Q: The target is an SRPBCC domain-containing protein from Actinomycetes, and the binder is a 63-residue minibinder. Which surface does the binder cover?
Target sequence: MSRHTGTAPTTPAASDTQHTYTLVRELDASAAEIFAAWTTPERYERWAGAEPGSVRMDVRPGGAWQAVMLVPGGQRAPIGGTYREVESGRRLVLDMELPGEAEPTVMTMELAERSQGAERPEGGRTRLTLSQVCASAAERDMAEEGSGMLLDSLTAHLAER
Starting binder: MTAEEVEKLLDELIEIAEKDPKIDPNILKILKRHRKIIKKAPPEERPKLARSFLIPLVMMPSN

The two are predicted to dock like this:
Amino acid sequence: MSRHTGTAPTTPAASDTQHTYTLVRELDASAAEIFAAWTTPERYERWAGAEPGSVRMDVRPGGAWQAVMLVPGGQRAPIGGTYREVESGRRLVLDMELPGEAEPTVMTMELAERSQGAERPEGGRTRLTLSQVCASAAERDMAEEGSGMLLDSLTAHLAER
Amino acid sequence: MTAEEVEKLLDELIEIAEKDPKIDPNILKILKRHRKIIKKAPPEERPKLARSFLIPLVMMPSN
Repeated sequence: MSRHTGTAPTTPAASDTQHTYTLVRELDASAAEIFAAWTTPERYERWAGAEPGSVRMDVRPGGAWQAVMLVPGGQRAPIGGTYREVESGRRLVLDMELPGEAEPTVMTMELAERSQGAERPEGGRTRLTLSQVCASAAERDMAEEGSGMLLDSLTAHLAER
Repeated sequence: MTAEEVEKLLDELIEIAEKDPKIDPNILKILKRHRKIIKKAPPEERPKLARSFLIPLVMMPSN
């Protein structure tokens, strides 16, 4: 059984990299605040670009979520899924279901707040890690770019306070 | 949505982004890159890959 089987030559990856991306951001906000931005419907609507009033979230393992996303050009994309793991202020694992997909895609967000002295008392600084396992290298590359823009929007949202 | 509908939507979004200066230029760049990825795919893989564009699309903010 072993690792000598011919593998994907395009991704000299760690042991189990079936087309995964990982994005990291250092944010000037507390982990609790970032987690709230992802789990508060009215905030998510603003920074992620969903139709106002469309987001519903039952933020617990097995809970459902849904949104109507406003894509460029004013079109609407209804999406939804289920939370798999919810660890307030630290970790959120959810799936996203799209019409016509055989399997939902799973996204993982992790937060690690740094205990820096009192230099920035209004929220500290948090390392956000967002990752996703995709079905192909092409799908991963597209998803990573979309998620990068989403995190840029989150960063801008947090800075507006 | 069918793969053809998604590819048509992608073309429309690119046209909109090219004409609207309020849309982040990085959005246009990414949309064009995704279109190239889909067009380069083998014909048998292209419909699934086109539908997969909906995932990154909903992760992109509209503005």

A: It covers a largely greasy patch where a target helix, around Ala138, Met142 and Met149, meets strands carrying Met69, Val71, Pro72 and Met107. Glu139 and Glu145 add negative charge on the helix. The binder brings three helices, and its third makes most of the contacts. Both the complexes and the verdicts on them are computed, not measured, so whether any design really binds is unknown.

Q: The starting design is the first reference. What if L9I, on helix 1, and P56I, on helix 3, go in together?

A: The pair comes out behind in the prediction, so the reference stays. In the reference, binder Leu9 packs against target Gln75, and Pro56 against Met142 and Ala143. The new model is too uncertain to show what either isoleucine touches, and the round can't say which swap costs more.

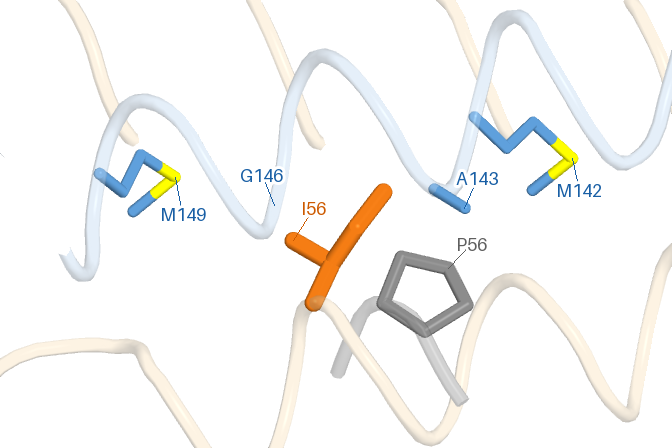
P56I beside target Met142, Ala143, Gly146 and Met149, with the old side chain gray, the new one orange and the target blue. The close-ups each come from a single predicted structure, whose polar contacts are dashed; the description keeps to bonds found in a majority of the models.

Q: Next, R51L and S52Q, neighbors on helix 3?

A: Together they underperform in silico, and the reference is kept. Arg51 has only a marginal contact with target Glu101, while Ser52 hydrogen-bonds to Glu139 and packs against it. The variant's pose is unreliable, so the contacts don't explain the result.

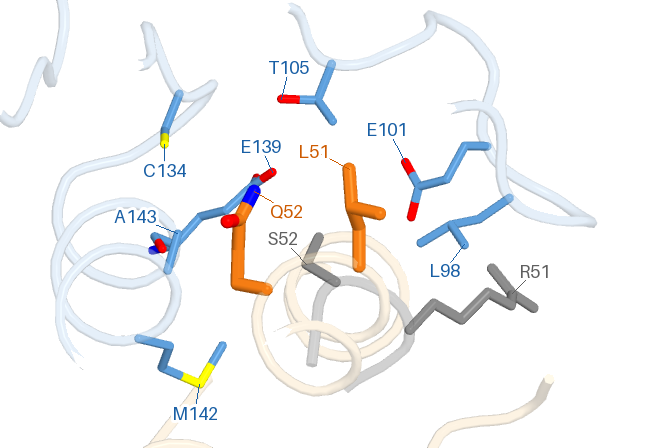
R51L and S52Q, laid onto the earlier pose, near target Leu98, Glu101, Thr105, Glu139 and Met142.

Q: And V58L with M60N, further along helix 3?

A: This pair is predicted to be harmful, and neither swap is carried forward. Val58 sits against target Met69 and Ile79, and Met60 against Met149. One possible reason is that polar asparagine suits greasy Met149 less well than methionine does, but the new placement can't be trusted and the swaps aren't separated.

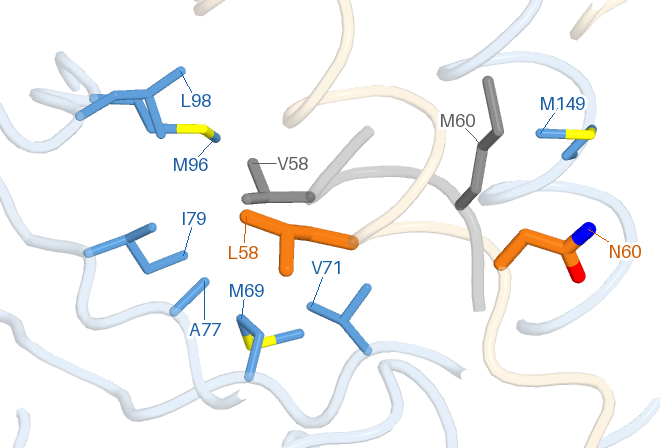
V58L and M60N near target Met69, Val71, Ile79, Leu98 and Met149.

Q: What about a different side chain at 58, V58I, plus D24E in a loop?

A: That also comes out behind in the prediction, and the reference holds. Asp24 has no lasting contact with the target, whereas Val58 packs on Met69 and Ile79. That makes position 58 the likelier source of trouble, though the round doesn't prove it, and the modelled pose is again too doubtful to read.

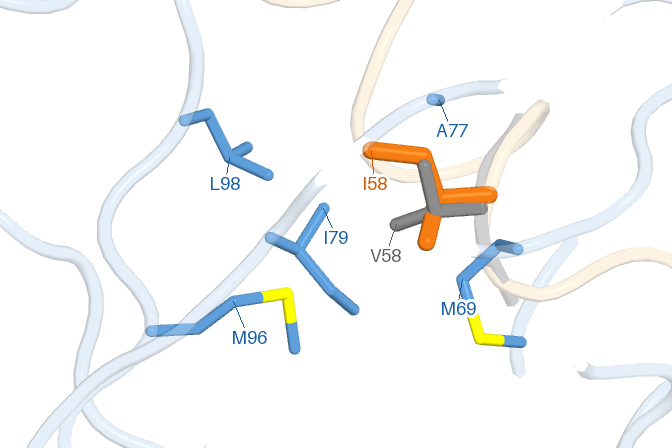
V58I near target Met69, Ala77, Ile79, Met96 and Leu98.

Q: Now three at once: I16P on helix 1, R33E on helix 2 and L57E on helix 3?

A: The trio underperforms in silico and is dropped. Ile16 packs on target Gly73, Arg33 forms a salt bridge with Glu145, and Leu57 packs on Val71. R33E probably hurts by setting negative charge against negative charge, but no swap is tested alone, and the new contacts can't be read with confidence.

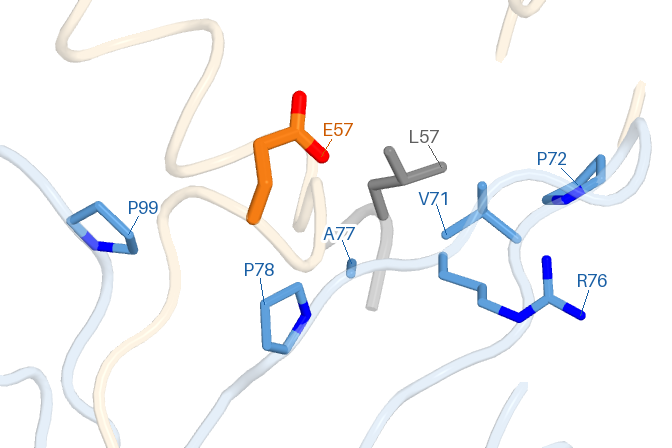
L57E, laid onto the earlier pose, near target Val71, Pro72, Ala77 and Pro99.

Q: Does L9I do any better by itself?

A: No, on its own it is predicted to be harmful, so Leu9 stays. Leucine and isoleucine are equally greasy and equal in atom count, so only the branching of the side chain differs. The reference has Leu9 against target Gln75. With no dependable pose for Ile9, the reason stays open.

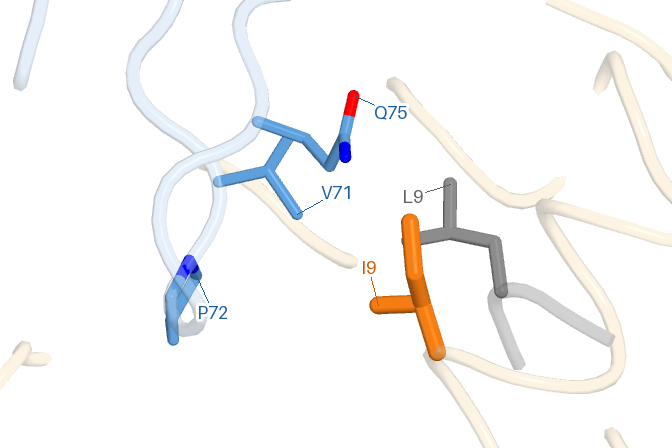
L9I near target Val71, Pro72 and Gln75.

Q: And I16T alone, on helix 1?

A: It is predicted to be harmless: the variant ranks about level with the reference, which is kept. Ile16 gives up its packing on target Gly73, and Thr16 makes no steady contact in return. Binder Ile55 also loses its packing on Thr105. The Gly73 contact seems to matter little.

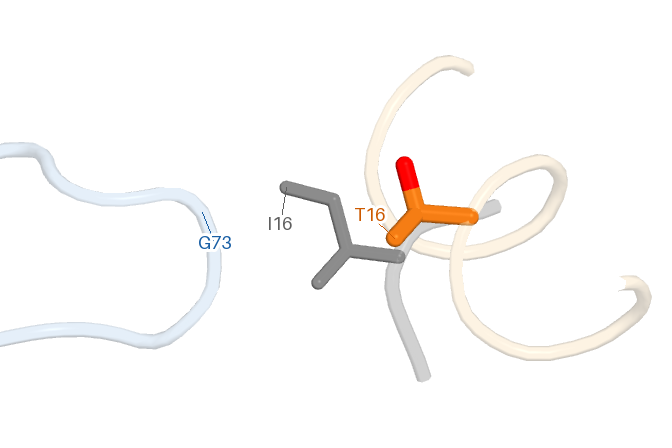
I16T near target Gly73.

Q: What happens with I55R, P56I and S62K, all on helix 3?

A: The three together come out ahead in the prediction and become the new reference. Ile55 packed on target Leu98 and Thr105; Arg55 packs on Met96 and Met107 and hydrogen-bonds to Gln132 and Ser147. Residue 56 moves from Ala143 and Met142 to Glu145 and Met149. Lys62 keeps the serine's contacts with Leu70 and Val71. Arginine's long, polar-tipped side chain may suit this mixed spot, but the whole pose shifts and the credit can't be divided.

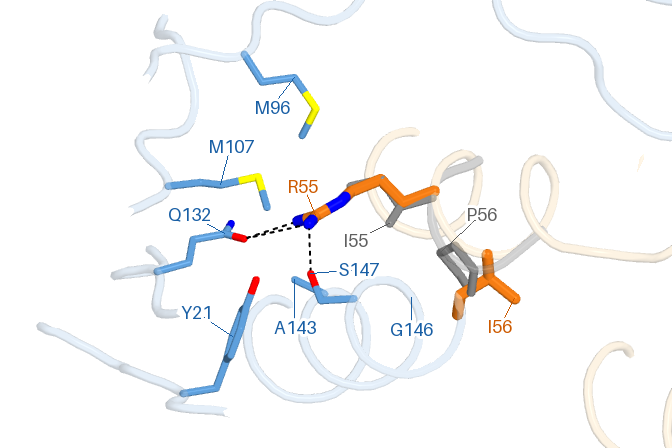
I55R and P56I, with the old binder laid onto the new pose, near target Met96, Met107, Gln132, Ala143 and Ser147.

Q: On that reference, M1Y at the binder's start and V58I again?

A: The pair underperforms in silico, and the reference remains. Yet the contacts look richer: Tyr1 hydrogen-bonds to the backbone of target Arg76 and packs on Arg76 and Ala77, and Ile58 adds Ile79 to Met69. Against that, Arg55 loses its hydrogen bonds to Gln132 and Ser147, a plausible cost of the shifted pose.

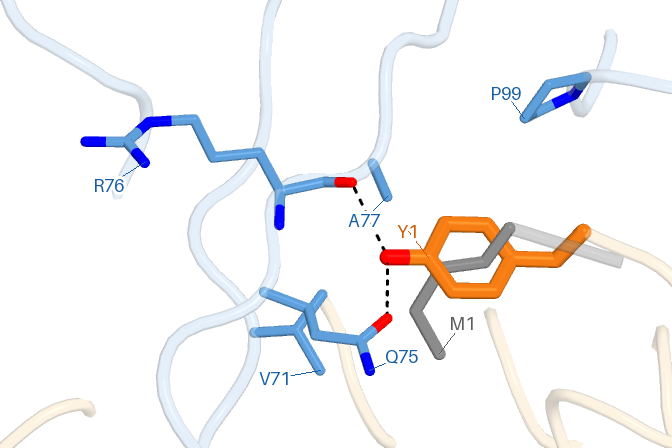
M1Y near target Val71, Gln75, Arg76, Ala77 and Pro99.

Q: I38V on helix 2 with V58F on helix 3?

A: This one falls far behind in the prediction and is discarded. Ile38 makes only slight contact with target Met142, while Val58 packs on Met69. Phenylalanine is much larger than valine and may not fit there, but the pose is untrustworthy and the two swaps came together.

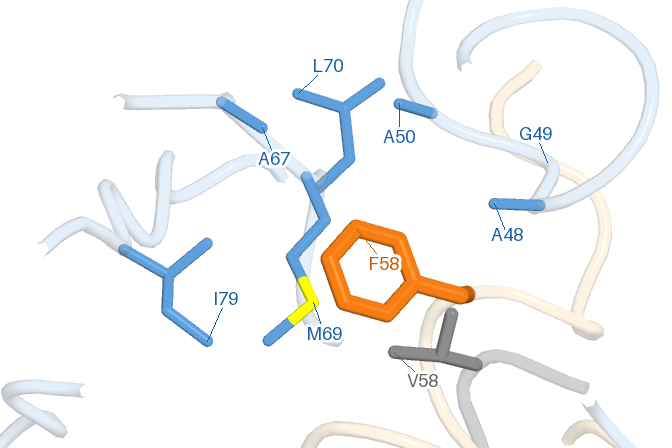
V58F near target Ala48, Gly49, Met69, Leu70 and Ile79.

Q: V6I alone, on helix 1?

A: It is predicted to be harmful, so Val6 stays. Neither side chain has a steady contact with the target. Elsewhere the model even gains contacts, such as binder Leu9 on Gln75 and Ile30 on Glu145. The interface therefore offers no explanation.

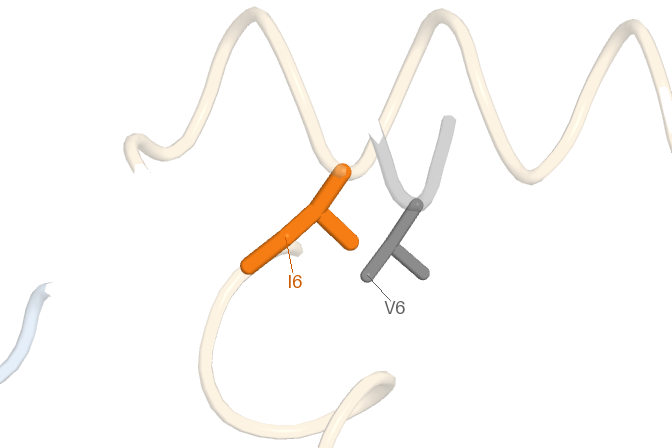
V6I, with no target residue close enough to be drawn.

Q: P61N alone, near the end of helix 3?

A: It far outperforms the reference in silico and replaces it. Pro61 only grazes target Pro72. Asn61 packs on Val71 and Pro72, and its side chain hydrogen-bonds to the backbone of Leu70. A polar side chain can make that bond where proline's cannot, which probably helps. The gain comes even though Arg55 loses its hydrogen bonds to Gln132 and Ser147.

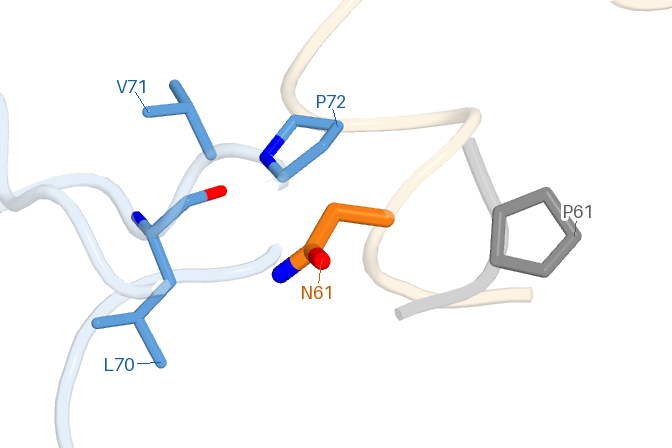
P61N near target Leu70, Val71 and Pro72.

Q: With Asn61 in place, how about L9Y on helix 1 and L54A on helix 3?

A: The pair lands far behind in the prediction, and the reference stands. Leu9 now packs on target Val71; Tyr9 packs on Pro72 and Gln75 and hydrogen-bonds to the backbone of Pro72 and Gly73. Leu54 packs on Ala77, while the smaller Ala54 has only a faint contact with Val71. That lost bulk may outweigh the tyrosine's new contacts, though the swaps aren't isolated.

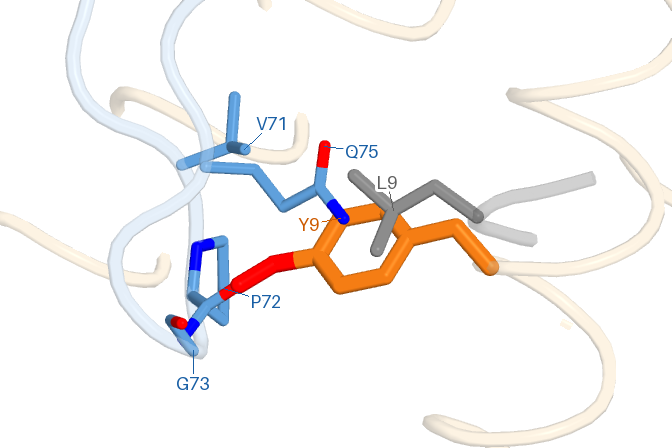
L9Y near target Val71, Pro72, Gly73 and Gln75.

Q: L9I once more, with I30M on helix 2 and M60V on helix 3?

A: The trio is predicted to be strongly harmful and goes no further. Leu9 packs on target Val71, Ile30 has no steady contact, and Met60 has a weak one with Met149. L9I also fell behind alone on the starting design, so it may contribute here, but the unreliable pose leaves the shares unknown.

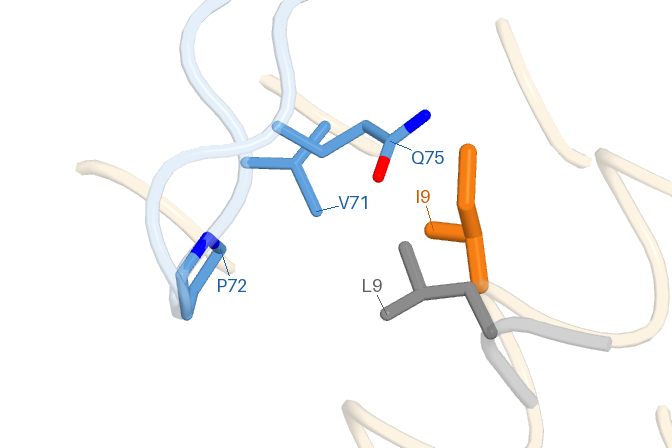
L9I near target Val71, Pro72 and Gln75.

Q: R51L and S52Q return, now on the Asn61 reference. Same result?

A: No, this time they come out ahead in the prediction and form the new reference. Arg51 had salt bridges to target Glu101 and Glu139. Leu51 gives those up but still packs on Met96, Leu98 and Thr105, and adds Glu97. Gln52 keeps Ser52's packing on Met142 and Ala143 and gains a hydrogen bond to Glu139. A greasy side chain plausibly suits Met96 and Leu98. The same pair fell behind on the starting design, so its value appears to depend on the surrounding sequence.

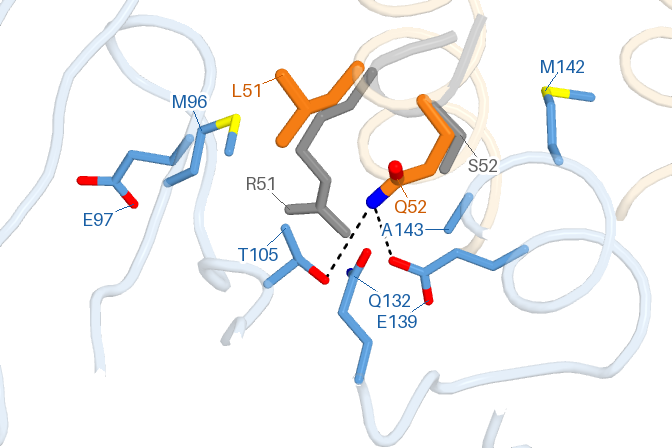
R51L and S52Q near target Met96, Glu97, Thr105, Glu139, Met142 and Ala143.

Q: And L13D on helix 1, with P47F and M59L on helix 3?

A: The three together underperform badly in silico, so the reference is unchanged. Leu13 packs on target Pro72, and Asp13 touches Val71 instead. Phe47 adds Gly100 to Glu101, while Leu59 keeps Met149 and Leu150 but loses Ala48. A charged aspartate is probably a poor match for those greasy neighbors, though the blame can't be assigned to one swap.

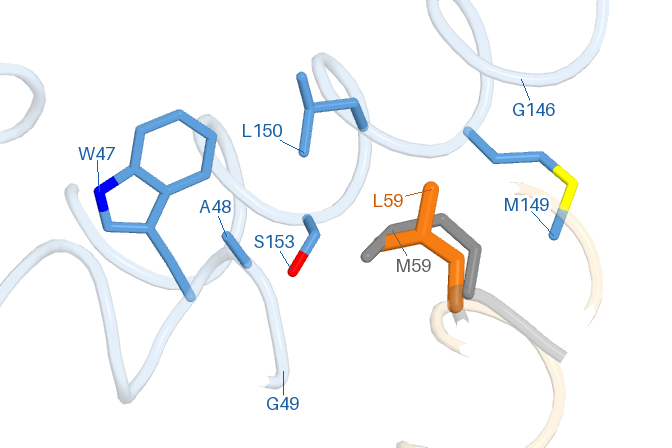
M59L near target Trp47, Ala48, Gly146, Met149 and Leu150.

Q: Which design stands at the end?

A: The best is the reference from the second R51L and S52Q round. It carries I55R, P56I, S62K, P61N, R51L and S52Q, and is predicted to be far ahead of the start.
Final binder: MTAEEVEKLLDELIEIAEKDPKIDPNILKILKRHRKIIKKAPPEERPKLALQFLRILVMMNKN

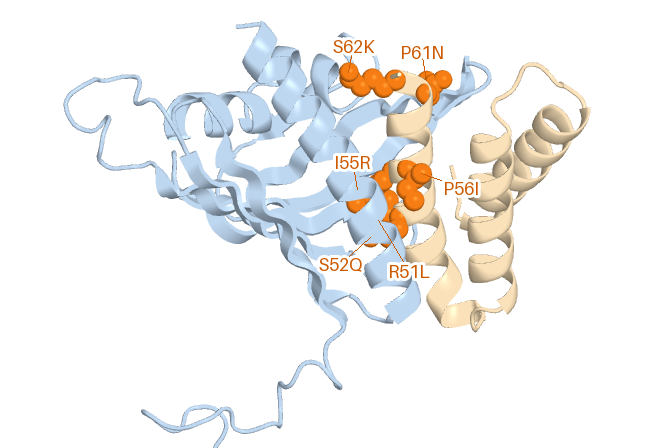
The whole final complex, with the target pale blue, the binder pale orange and the side chains that differ from the start as orange spheres.

Q: So what does this target want from a binder?

A: The predictions favor a third helix that is greasy where it meets greasy residues and polar at chosen points. In the final model, Leu51 packs on Met96 and Leu98, Leu54 on Val71 and Ala77, and Met59 on Ala48, Met149 and Leu150. Gln52 reaches Glu139, Arg55 hydrogen-bonds to Ser147, and Lys62 to Ser153. Asn61, bonded to the Leu70 backbone, has the clearest support, because it was tried alone.

On the other helices, the predictions favor keeping Leu9, since isoleucine falls behind even alone. They also favor leaving Val58: leucine, isoleucine and phenylalanine all fall behind there, though always alongside another swap. Arg33 opposite Glu145 and Leu13 against Pro72 look worth keeping, on weaker evidence from combined swaps. Position 16 seems tolerant of threonine.

What to avoid, with the same caution, is negative charge facing Glu145 or set among greasy residues, and lost bulk at position 54. More contacts alone don't guarantee a better prediction, as M1Y with V58I shows. A swap that fails in one sequence can also deserve a second try once its neighbors change.